A phenylalanine sits on a helix near the N-terminus of the target, an RloB domain-containing protein from Corynebacterium, beside the strands where a 67-residue minibinder docks. Nothing here is measured: every structure and every effect is predicted.

Target sequence: MTESEYFKQLKRHHRMGSLQIISESDSSPEKIVPATSRVRQHDKNAPFARVFYVVDVDDSTRTQFDQGFQQARQASTRNTACSFVVSNESFDAWLLAYFEDIRGRTIPRDSVSEKLKNLGMLSGTSGKNIDPKFPFSKHDDARKSIDIIEFNQVGESTASAVPNLLDELFVLL

Starting binder: NRPPPFYLYLNDIIDTDDDELLRVRRDGDDIYEYYRDRFGDYRLRIDLDDGRVFDIDYFDEEDILFR

Predicted structure:
Amino acid sequence: MTESEYFKQLKRHHRMGSLQIISESDSSPEKIVPATSRVRQHDKNAPFARVFYVVDVDDSTRTQFDQGFQQARQASTRNTACSFVVSNESFDAWLLAYFEDIRGRTIPRDSVSEKLKNLGMLSGTSGKNIDPKFPFSKHDDARKSIDIIEFNQVGESTASAVPNLLDELFVLL
Amino acid sequence: NRPPPFYLYLNDIIDTDDDELLRVRRDGDDIYEYYRDRFGDYRLRIDLDDGRVFDIDYFDEEDILFR
Repeated sequence: MTESEYFKQLKRHHRMGSLQIISESDSSPEKIVPATSRVRQHDKNAPFARVFYVVDVDDSTRTQFDQGFQQARQASTRNTACSFVVSNESFDAWLLAYFEDIRGRTIPRDSVSEKLKNLGMLSGTSGKNIDPKFPFSKHDDARKSIDIIEFNQVGESTASAVPNLLDELFVLL
Repeated sequence: NRPPPFYLYLNDIIDTDDDELLRVRRDGDDIYEYYRDRFGDYRLRIDLDDGRVFDIDYFDEEDILFR
């Protein structure tokens, strides 16, 4: 829900011209990779060197993720690496890490969302807009405040692979 | 010679209530919707014939006009 706003504002803030952001309707992990083949037919760019699927755990099963991870592996070539970037239970955990040390905790996604709203960082018609004052530049501090997982991992509790994604994106700069 | 692009797929429902609809175009059974977002950037929404919906974000109007 907030992923689009976060990465769009991050892209704008750092002028990441090589980053192509595609948002799709909500899908279970095993359906994402097949669906993206159609979007590539509409994009005139060269084959992508890195493809990242940003997905929340939410109500999805380990089996659905294992299928998605296998599909990403099968879609990878010598010139293109495809990886899942999972946030457990949701991306909002990564946003909360900018404001609170949540390492070693298990925080339900509704509690995370409430904390972000109380901080005034979420706004807009549906509560999906990230406030322009969100401290995007403090991502190095935020990564010290959340349990970090690798690409193609789900994690056992509150965690995110987004810090590792950001490392890849900042190579663009 | 250009660095390869990074492609970021977000499994996220996009809310366009705050976006300005600029244009709608049809290409066969696919529908293309062109928006200016609240930052002044551009969004292309593609409604595919299989029911899937995708949003693609662009900084420049030039990049969206020829899609």

That phenylalanine is target F7, and binder L8 and L10 both rest against it. They belong to the binder's first strand, which hydrogen-bonds through its backbone to target S18–E24 on one side and A49–V54 on the other. The binder's fifth strand also pairs with the target, at I21 and S23. Each trial modifies the baseline, meaning the best design so far, and is compared with it.

## Trial 1: D55N+F59Q

Binder D55 pairs through its backbone with target S23, and binder F59 lies against target K11. Carrying D55N+F59Q, the binder is predicted to bind about as well as the baseline. Both contacts survive, though binder N11 lets go of target D26. The S23 pairing needs no particular side chain, and glutamine can probably lie along a lysine much as the ring does. The baseline stays.

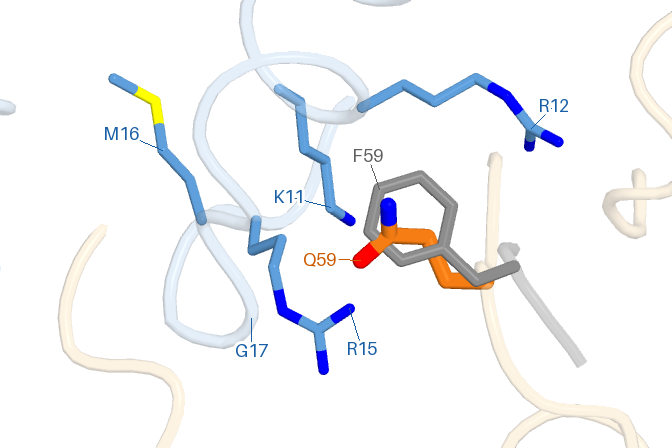
F59Q near target K11, R12 and R15, with the old side chain gray, the new one orange and target residues blue. Only one of the repeated predictions is pictured each time, with dashes for its possible hydrogen bonds; the text goes by what most predictions agree on, which may be fewer bonds.

## Trial 2: V53K

Binder V53, in a loop, makes a backbone pairing with target S25. Taken on its own, V53K appears neutral for predicted binding and is not kept. The lysine retains the pairing, while binder Y32 loses its hydrogen bond to target H42. A position held through its backbone plausibly has room for quite different side chains.

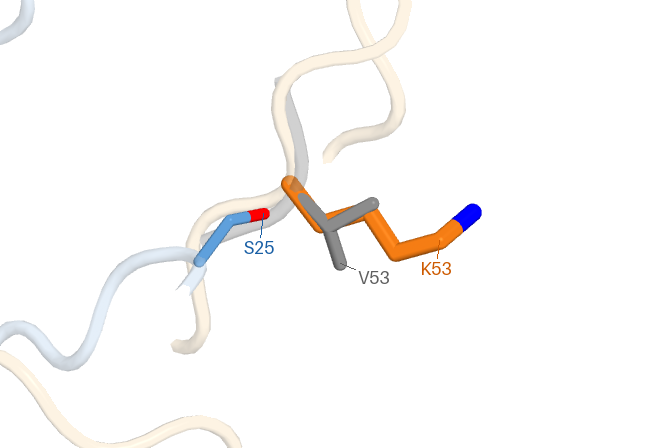
V53K beside target S25.

## Trial 3: N1D+L8Y

Binder N1 has no lasting contact with the target, whereas binder L8 nestles among target F7, L19, I21, V54 and L165. What is modeled here is N1D+L8Y, and it appears to impair binding. No reliable pose emerges, and the pair is dropped. A larger, hydroxyl-bearing ring in that hydrophobic pocket is the likelier cause, although the changes are not separated.

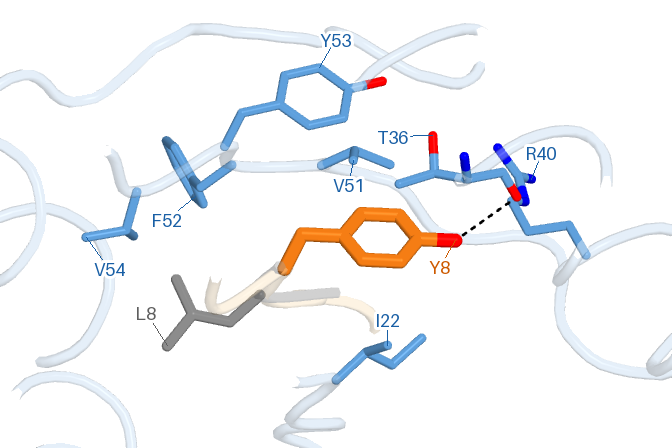
L8Y with target I22, T36, V51, Y53 and V54.

## Trial 4: D12F

Binder D12 hydrogen-bonds to the backbone of target M1, E3 and S4, despite the nearby negative charge of E3. With D12F, predicted binding falls below the baseline, which stays. The complex cannot be placed with confidence. Phenylalanine cannot accept hydrogen bonds as a carboxylate does, so it may leave the start of the target's helix without a polar partner.

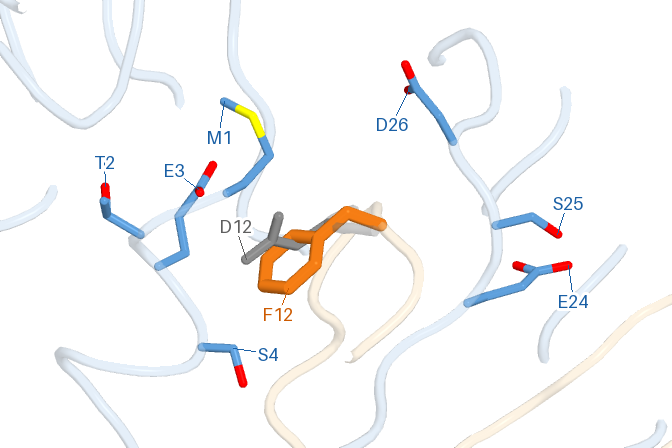
D12F with target M1, E3, S4 and E24.

## Trial 5: I46L+F54L

Binder I46 only grazes target H42, while binder F54 covers target I22, E24, A35 and V39. Taken as a pair, I46L+F54L appears neutral in the prediction and is not adopted. L46 remains just as peripheral, and L54 reaches only E24. Losing that much packing at no clear cost suggests that the ring at 54 is dispensable.

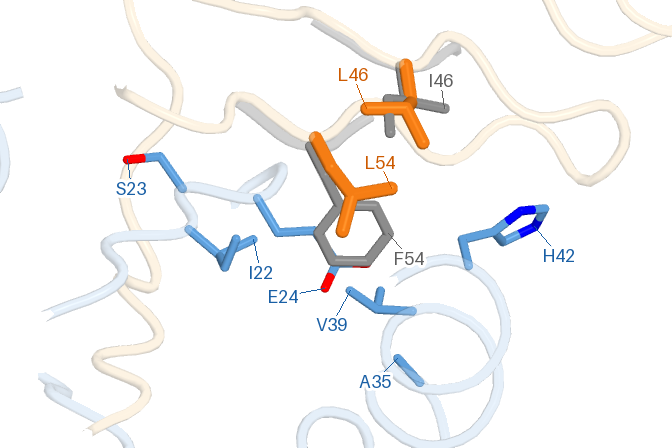
F54L and I46L with target I22, E24, A35, V39 and H42.

## Trial 6: L10F+D12F

Binder L10 fits among target E3, S4, F7, I21, S23 and V54, and binder D12 meets the target's N-terminus. The model of L10F+D12F points to weaker binding and gives no dependable pose, so the baseline stands. A ring may crowd position 10, but D12F is already unfavorable alone, leaving the effect of L10F unknown.

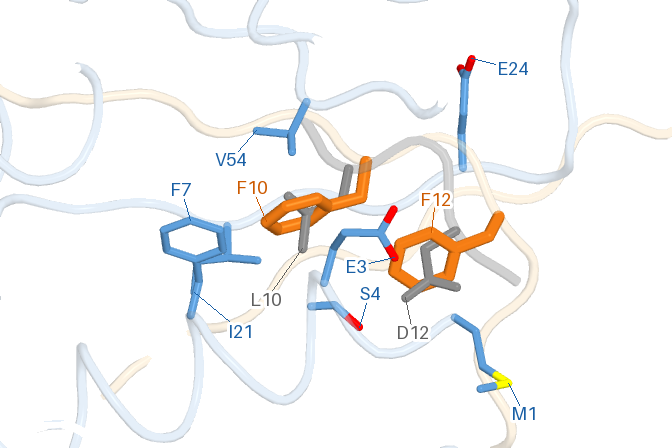
L10F and D12F with target M1, E3, F7, I21 and V54.

## Trial 7: L8K+F54Q

Binder L8 occupies the pocket by target F7, and binder F54 lies over target I22 and V39. Carrying L8K+F54Q, the binder is expected to bind less well than the baseline. Its placement becomes uncertain, and neither change is kept. Both put polar groups against hydrophobic surface, and burying a lysine charge at 8 is probably the costlier.

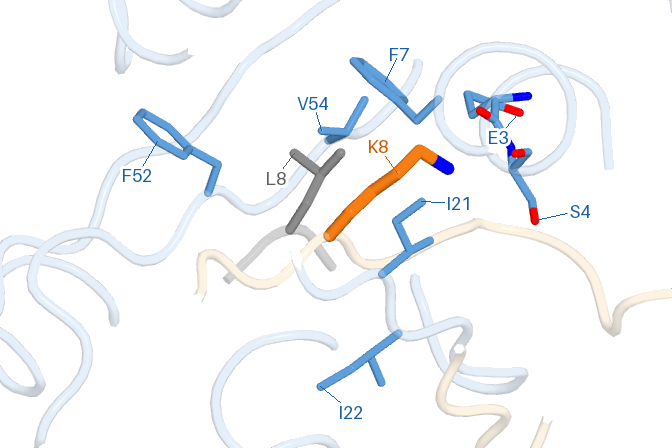
L8K with target F7, I21, F52 and V54.

## Trial 8: L8W+I56W

Binder L8 touches target F7, I21 and their hydrophobic neighbors, and binder I56 rests on target I22. Together, L8W+I56W appears to disfavor predicted binding strongly and is discarded. There is no trustworthy pose to inspect. Tryptophan may be too bulky for the pocket at 8, and the second tryptophan could add to the crowding.

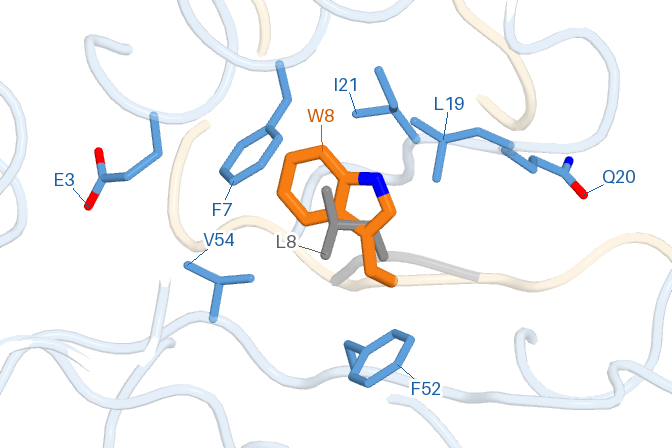
L8W with target F7, L19, I21, F52 and V54.

## Trial 9: Y58I

Binder Y58 sits in a loop and just brushes target Q20. Modeled here is Y58I, which appears to leave binding unaffected. The isoleucine finds no persistent partner, while elsewhere binder Y7 gains a hydrogen bond to target D43. In this baseline, which is retained, position 58 seems too peripheral to matter.

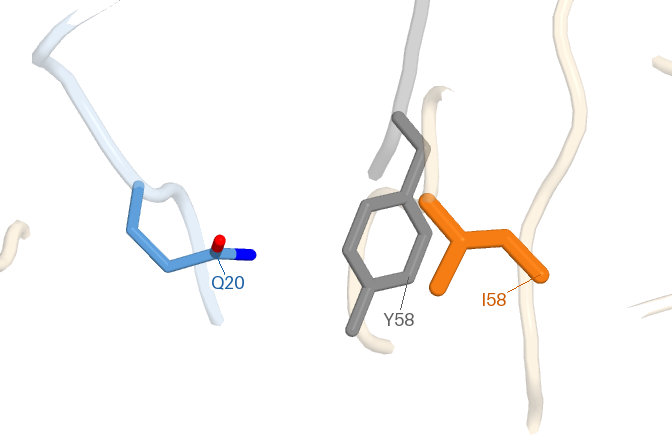
Y58I near target Q20.

## Trial 10: L8P

Besides filling its pocket, binder L8 pairs through its backbone with target Q20 and I22. With L8P, the binder is predicted to be impaired relative to the baseline, which stays. No convincing pose is found. Proline lacks the amide hydrogen needed for pairing and fits poorly within a strand, so this change probably disturbs the backbone as well as the packing.

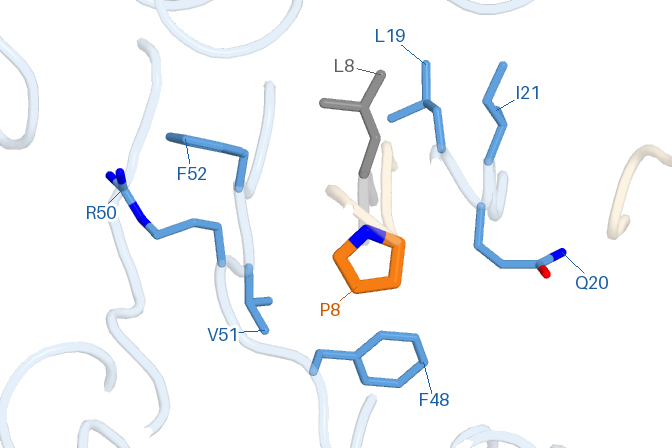
L8P laid onto the earlier design's pose, with target L19, Q20, I21 and F52.

## Trial 11: L48K+I56R

Binder L48 leans on target R38, and binder I56 on target I22. Taken together, L48K+I56R appears unfavorable for computed binding and is set aside. The pose is again unresolved. Lysine could repel target R38, and arginine brings a charge to a hydrophobic contact, so either might be responsible.

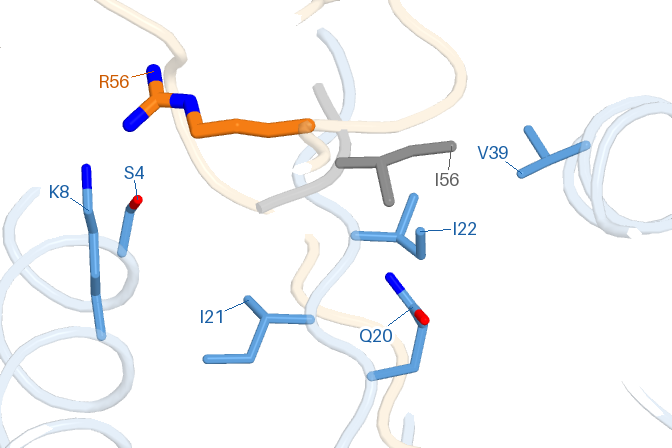
I56R laid onto the earlier design's pose, with target K8, Q20, I21 and I22.

## Trial 12: P5Q+Y9F

Binder P5 touches target F48 and pairs with A49, while binder Y9 packs against target I22, T36, V51 and Y53. The modeled pair, P5Q+Y9F, appears to enhance binding and becomes the baseline. Q5 now forms backbone hydrogen bonds with target S18 and R50, and F9 keeps the tyrosine's contacts while adding target R40. Replacing proline frees an amide for pairing, and removing the hydroxyl may suit a largely nonpolar site. Either could account for the gain.

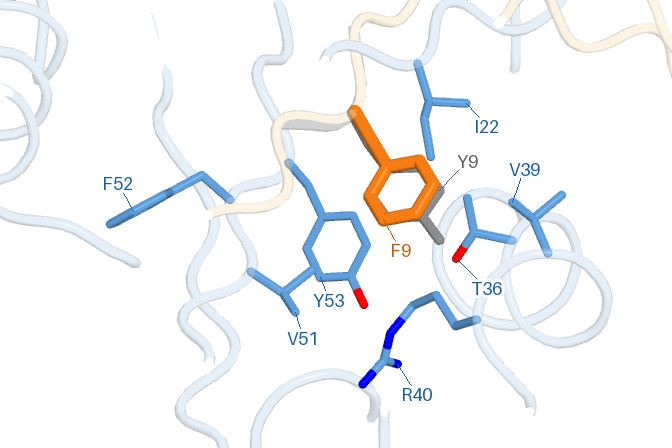
Y9F with target I22, T36, R40, V51 and Y53.

## Trial 13: D12E

In this baseline, binder D12 touches target M1, sits near E3 and pairs with E24. Carrying D12E, the binder is essentially unchanged in predicted binding, so aspartate stays. The glutamate hydrogen-bonds to the backbone of target E3 and S4, while binder N11 and F39 each give up some contact. Set beside D12F, this suggests that the helix end welcomes a carboxylate of either length.

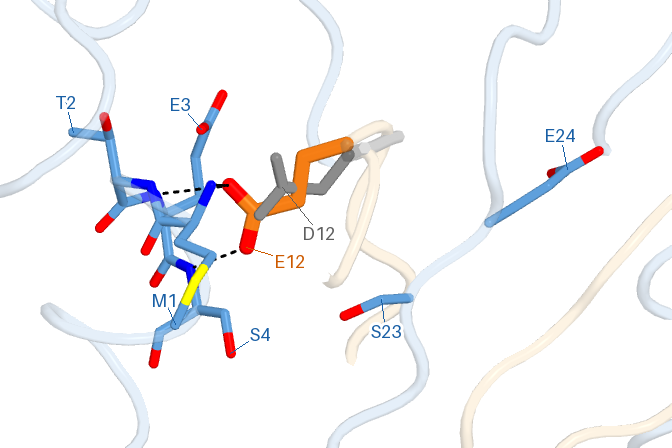
D12E with target M1, E3, S4 and E24.

## Trial 14: R2K+L8H

Binder R2 has no regular partner on the target, and binder L8 contacts target F7, L19, V54 and L165. In combination, R2K+L8H appears to disfavor predicted binding and is not kept. The model settles on no clear pose. Since R2K is a conservative change away from the interface, the polar ring at 8 is the likelier cause.

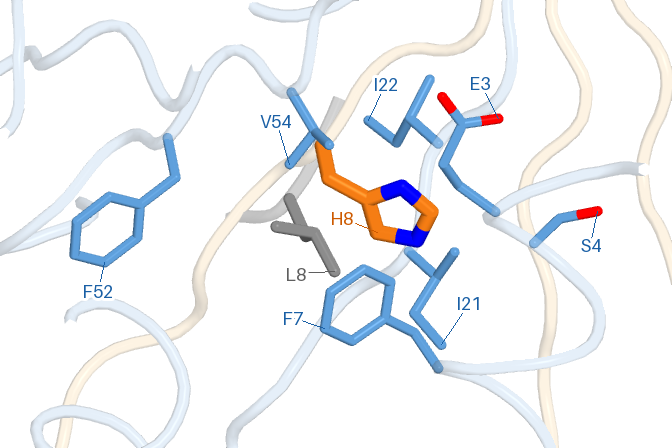
L8H with target F7, I21, F52 and V54.

## Trial 15: F9L+F39D

Binder F9 packs against target I22, T36, R40, V51 and Y53, and binder F39 against target R12. When F9L+F39D is modeled, binding appears weaker, and the baseline holds. The pose shifts, with L9 leaving target R40 and V51 for E24 and I32. D39 stays on R12 and hydrogen-bonds to target Q9. Leucine may fill the site at 9 less well than a ring, though F39D could also contribute.

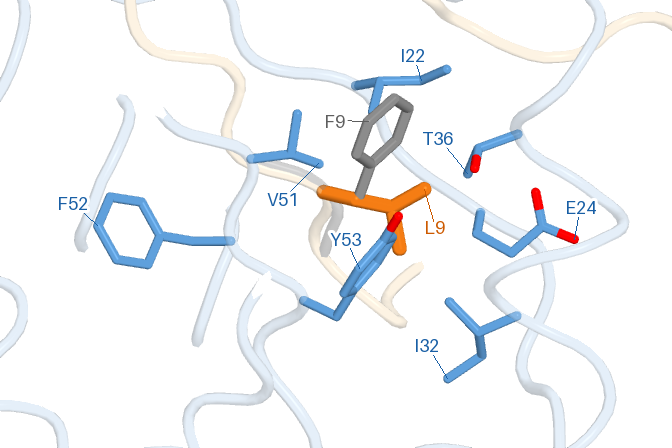
F9L with target I22, E24, I32, T36, V51 and Y53.

## Trial 16: Y7A

Binder Y7 touches target Q20, I22 and V51 and hydrogen-bonds to D43. Carrying Y7A, the binder improves in predicted binding and becomes the baseline. The alanine keeps the backbone pairing with target R50 and F52 and sits against F48 and V51, while binder F59 picks up target R15. The lost side-chain contacts do not explain a gain, but a small residue may let the strand settle with less crowding.

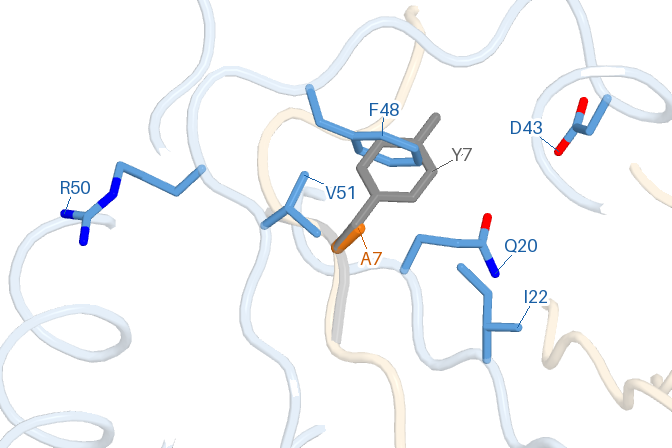
Y7A with target Q20, I22, D43, F48 and V51.

## Trial 17: D41E+F54M

Binder D41 forms a salt bridge with target R12, and binder F54 packs against target I22, E24, A35 and V39. Taken as a pair, D41E+F54M appears to favor predicted binding strongly and is carried forward. E41 trades the salt bridge for a backbone hydrogen bond to R12. M54 keeps V39 and hydrogen-bonds through its backbone to target Q20. In the first strand, binder L8 regains target I21 and binder F9 reaches V39. Flexible methionine may allow the binder to reseat, but neither change is tested alone.

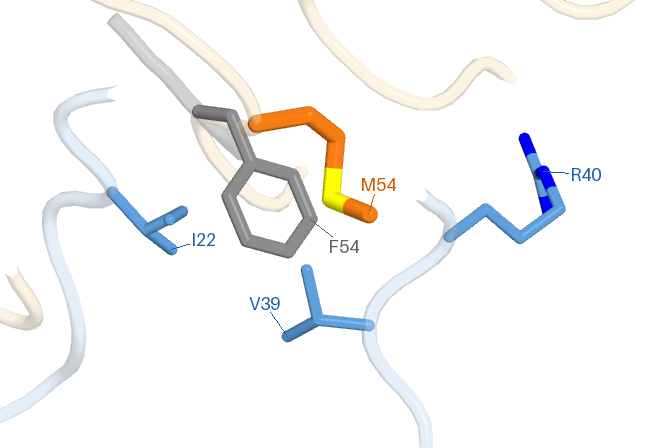
F54M with target I22, V39 and R40, the old binder laid onto the new pose.

## Trial 18: I14N+D18G

Binder I14 rests on target S4 and S23, and binder D18 hydrogen-bonds to target T125 and N129. What is modeled here is I14N+D18G, and it appears to impair binding severely, so the baseline stays. N14 keeps only a hydrogen bond to S4, G18 makes no lasting contact, and binder L10 comes off target F7. The loop has probably lost its anchoring, though the share of each change is unclear.

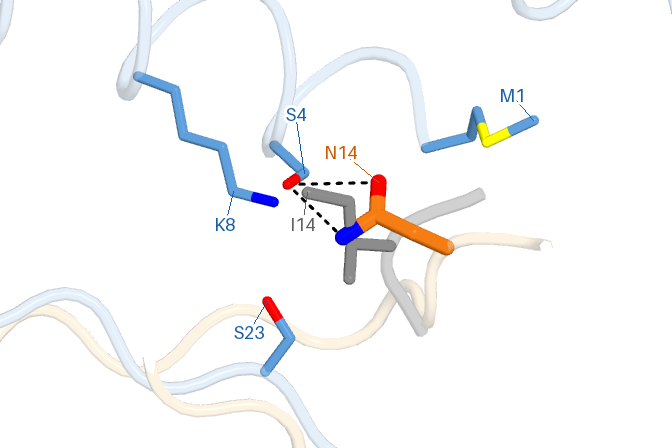
I14N with target M1, S4, K8 and S23.

## Trial 19: N11L+I13F

Binder N11 touches target D26 and I32 and hydrogen-bonds to the backbones of S27 and V54. Binder I13 pairs with target E24 and lies against S25. With N11L+I13F, predicted binding drops below the baseline, and the pair is not kept. L11 packs against target E24, S27, S28, I32 and V55 but forms no hydrogen bonds, and F13 makes only glancing contact. Binder D12 also loses its pairing with E24, suggesting that added hydrophobic surface cannot replace this loop's hydrogen bonds.

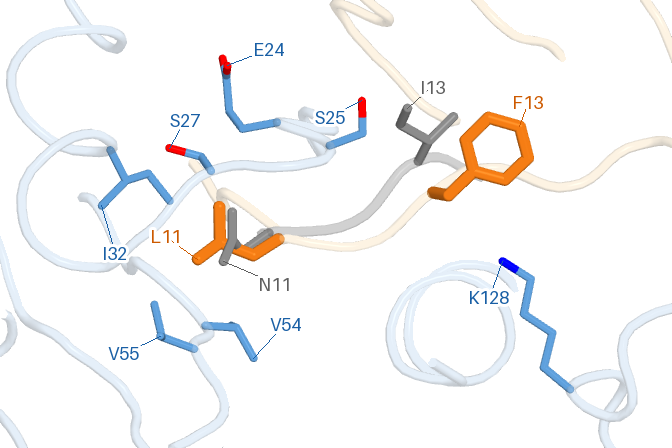
N11L and I13F with target E24, S25, S27, I32 and V55.

## The best design

The best design comes from trial 17 and carries P5Q+Y7A+Y9F+D41E+F54M. Its modeled interface is confident, and its predicted binding is far better than that of the starting binder.

Final binder: NRPPQFALFLNDIIDTDDDELLRVRRDGDDIYEYYRDRFGEYRLRIDLDDGRVMDIDYFDEEDILFR

The first strand keeps its place, but other parts sit differently than at the start. Binder V53 now pairs with target S23, and binder I56 with target I21. Binder F39 lies against target I130, P132 and F136, and the once peripheral binder Y58 contacts target K11, R12 and R15. Earlier neutral results at these positions may therefore no longer hold.

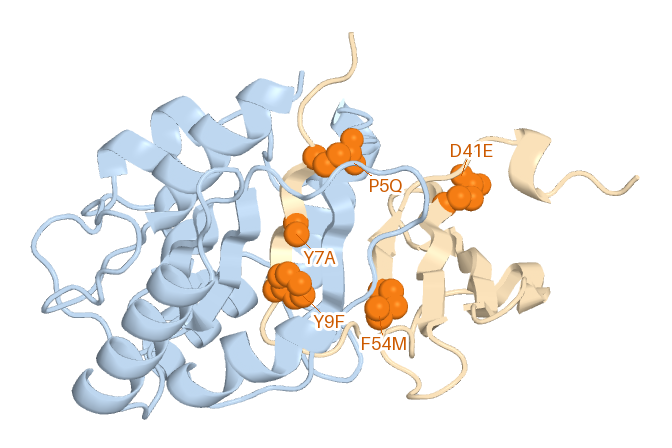
The final complex, with the target pale blue, the binder pale orange and side chains that differ from the start as orange spheres.

## What the target wants

The predictions favor an unbroken strand at binder positions 5–10, hydrogen-bonded to target strands on both sides. On one face, binder F6 packs against target F52, L169 and L172, while binder L8 and L10 meet target F7, I21 and V54. Leucine is the choice at 8: every variant with an aromatic, charged or proline residue there fares worse, although only proline is tested alone. On the other face, alanine is preferred to tyrosine at binder 7, and the best design has phenylalanine at 9, against target I22, T36, V51 and Y53.

In the following loop, the predictions favor a carboxylate over an aromatic ring at binder 12. They also support keeping binder N11 and D18 as hydrogen-bonding residues and I13 and I14 as aliphatic ones, on the evidence of paired changes. Binder Q5, E41 and M54 are likewise favored only as members of pairs. Avoid proline within the first strand, bulk or charge in the pocket by target F7, and changes that strip the loop of its hydrogen bonds. Tryptophan or arginine at binder 56 also warrants caution, as each appears only in a pair with weaker predicted binding.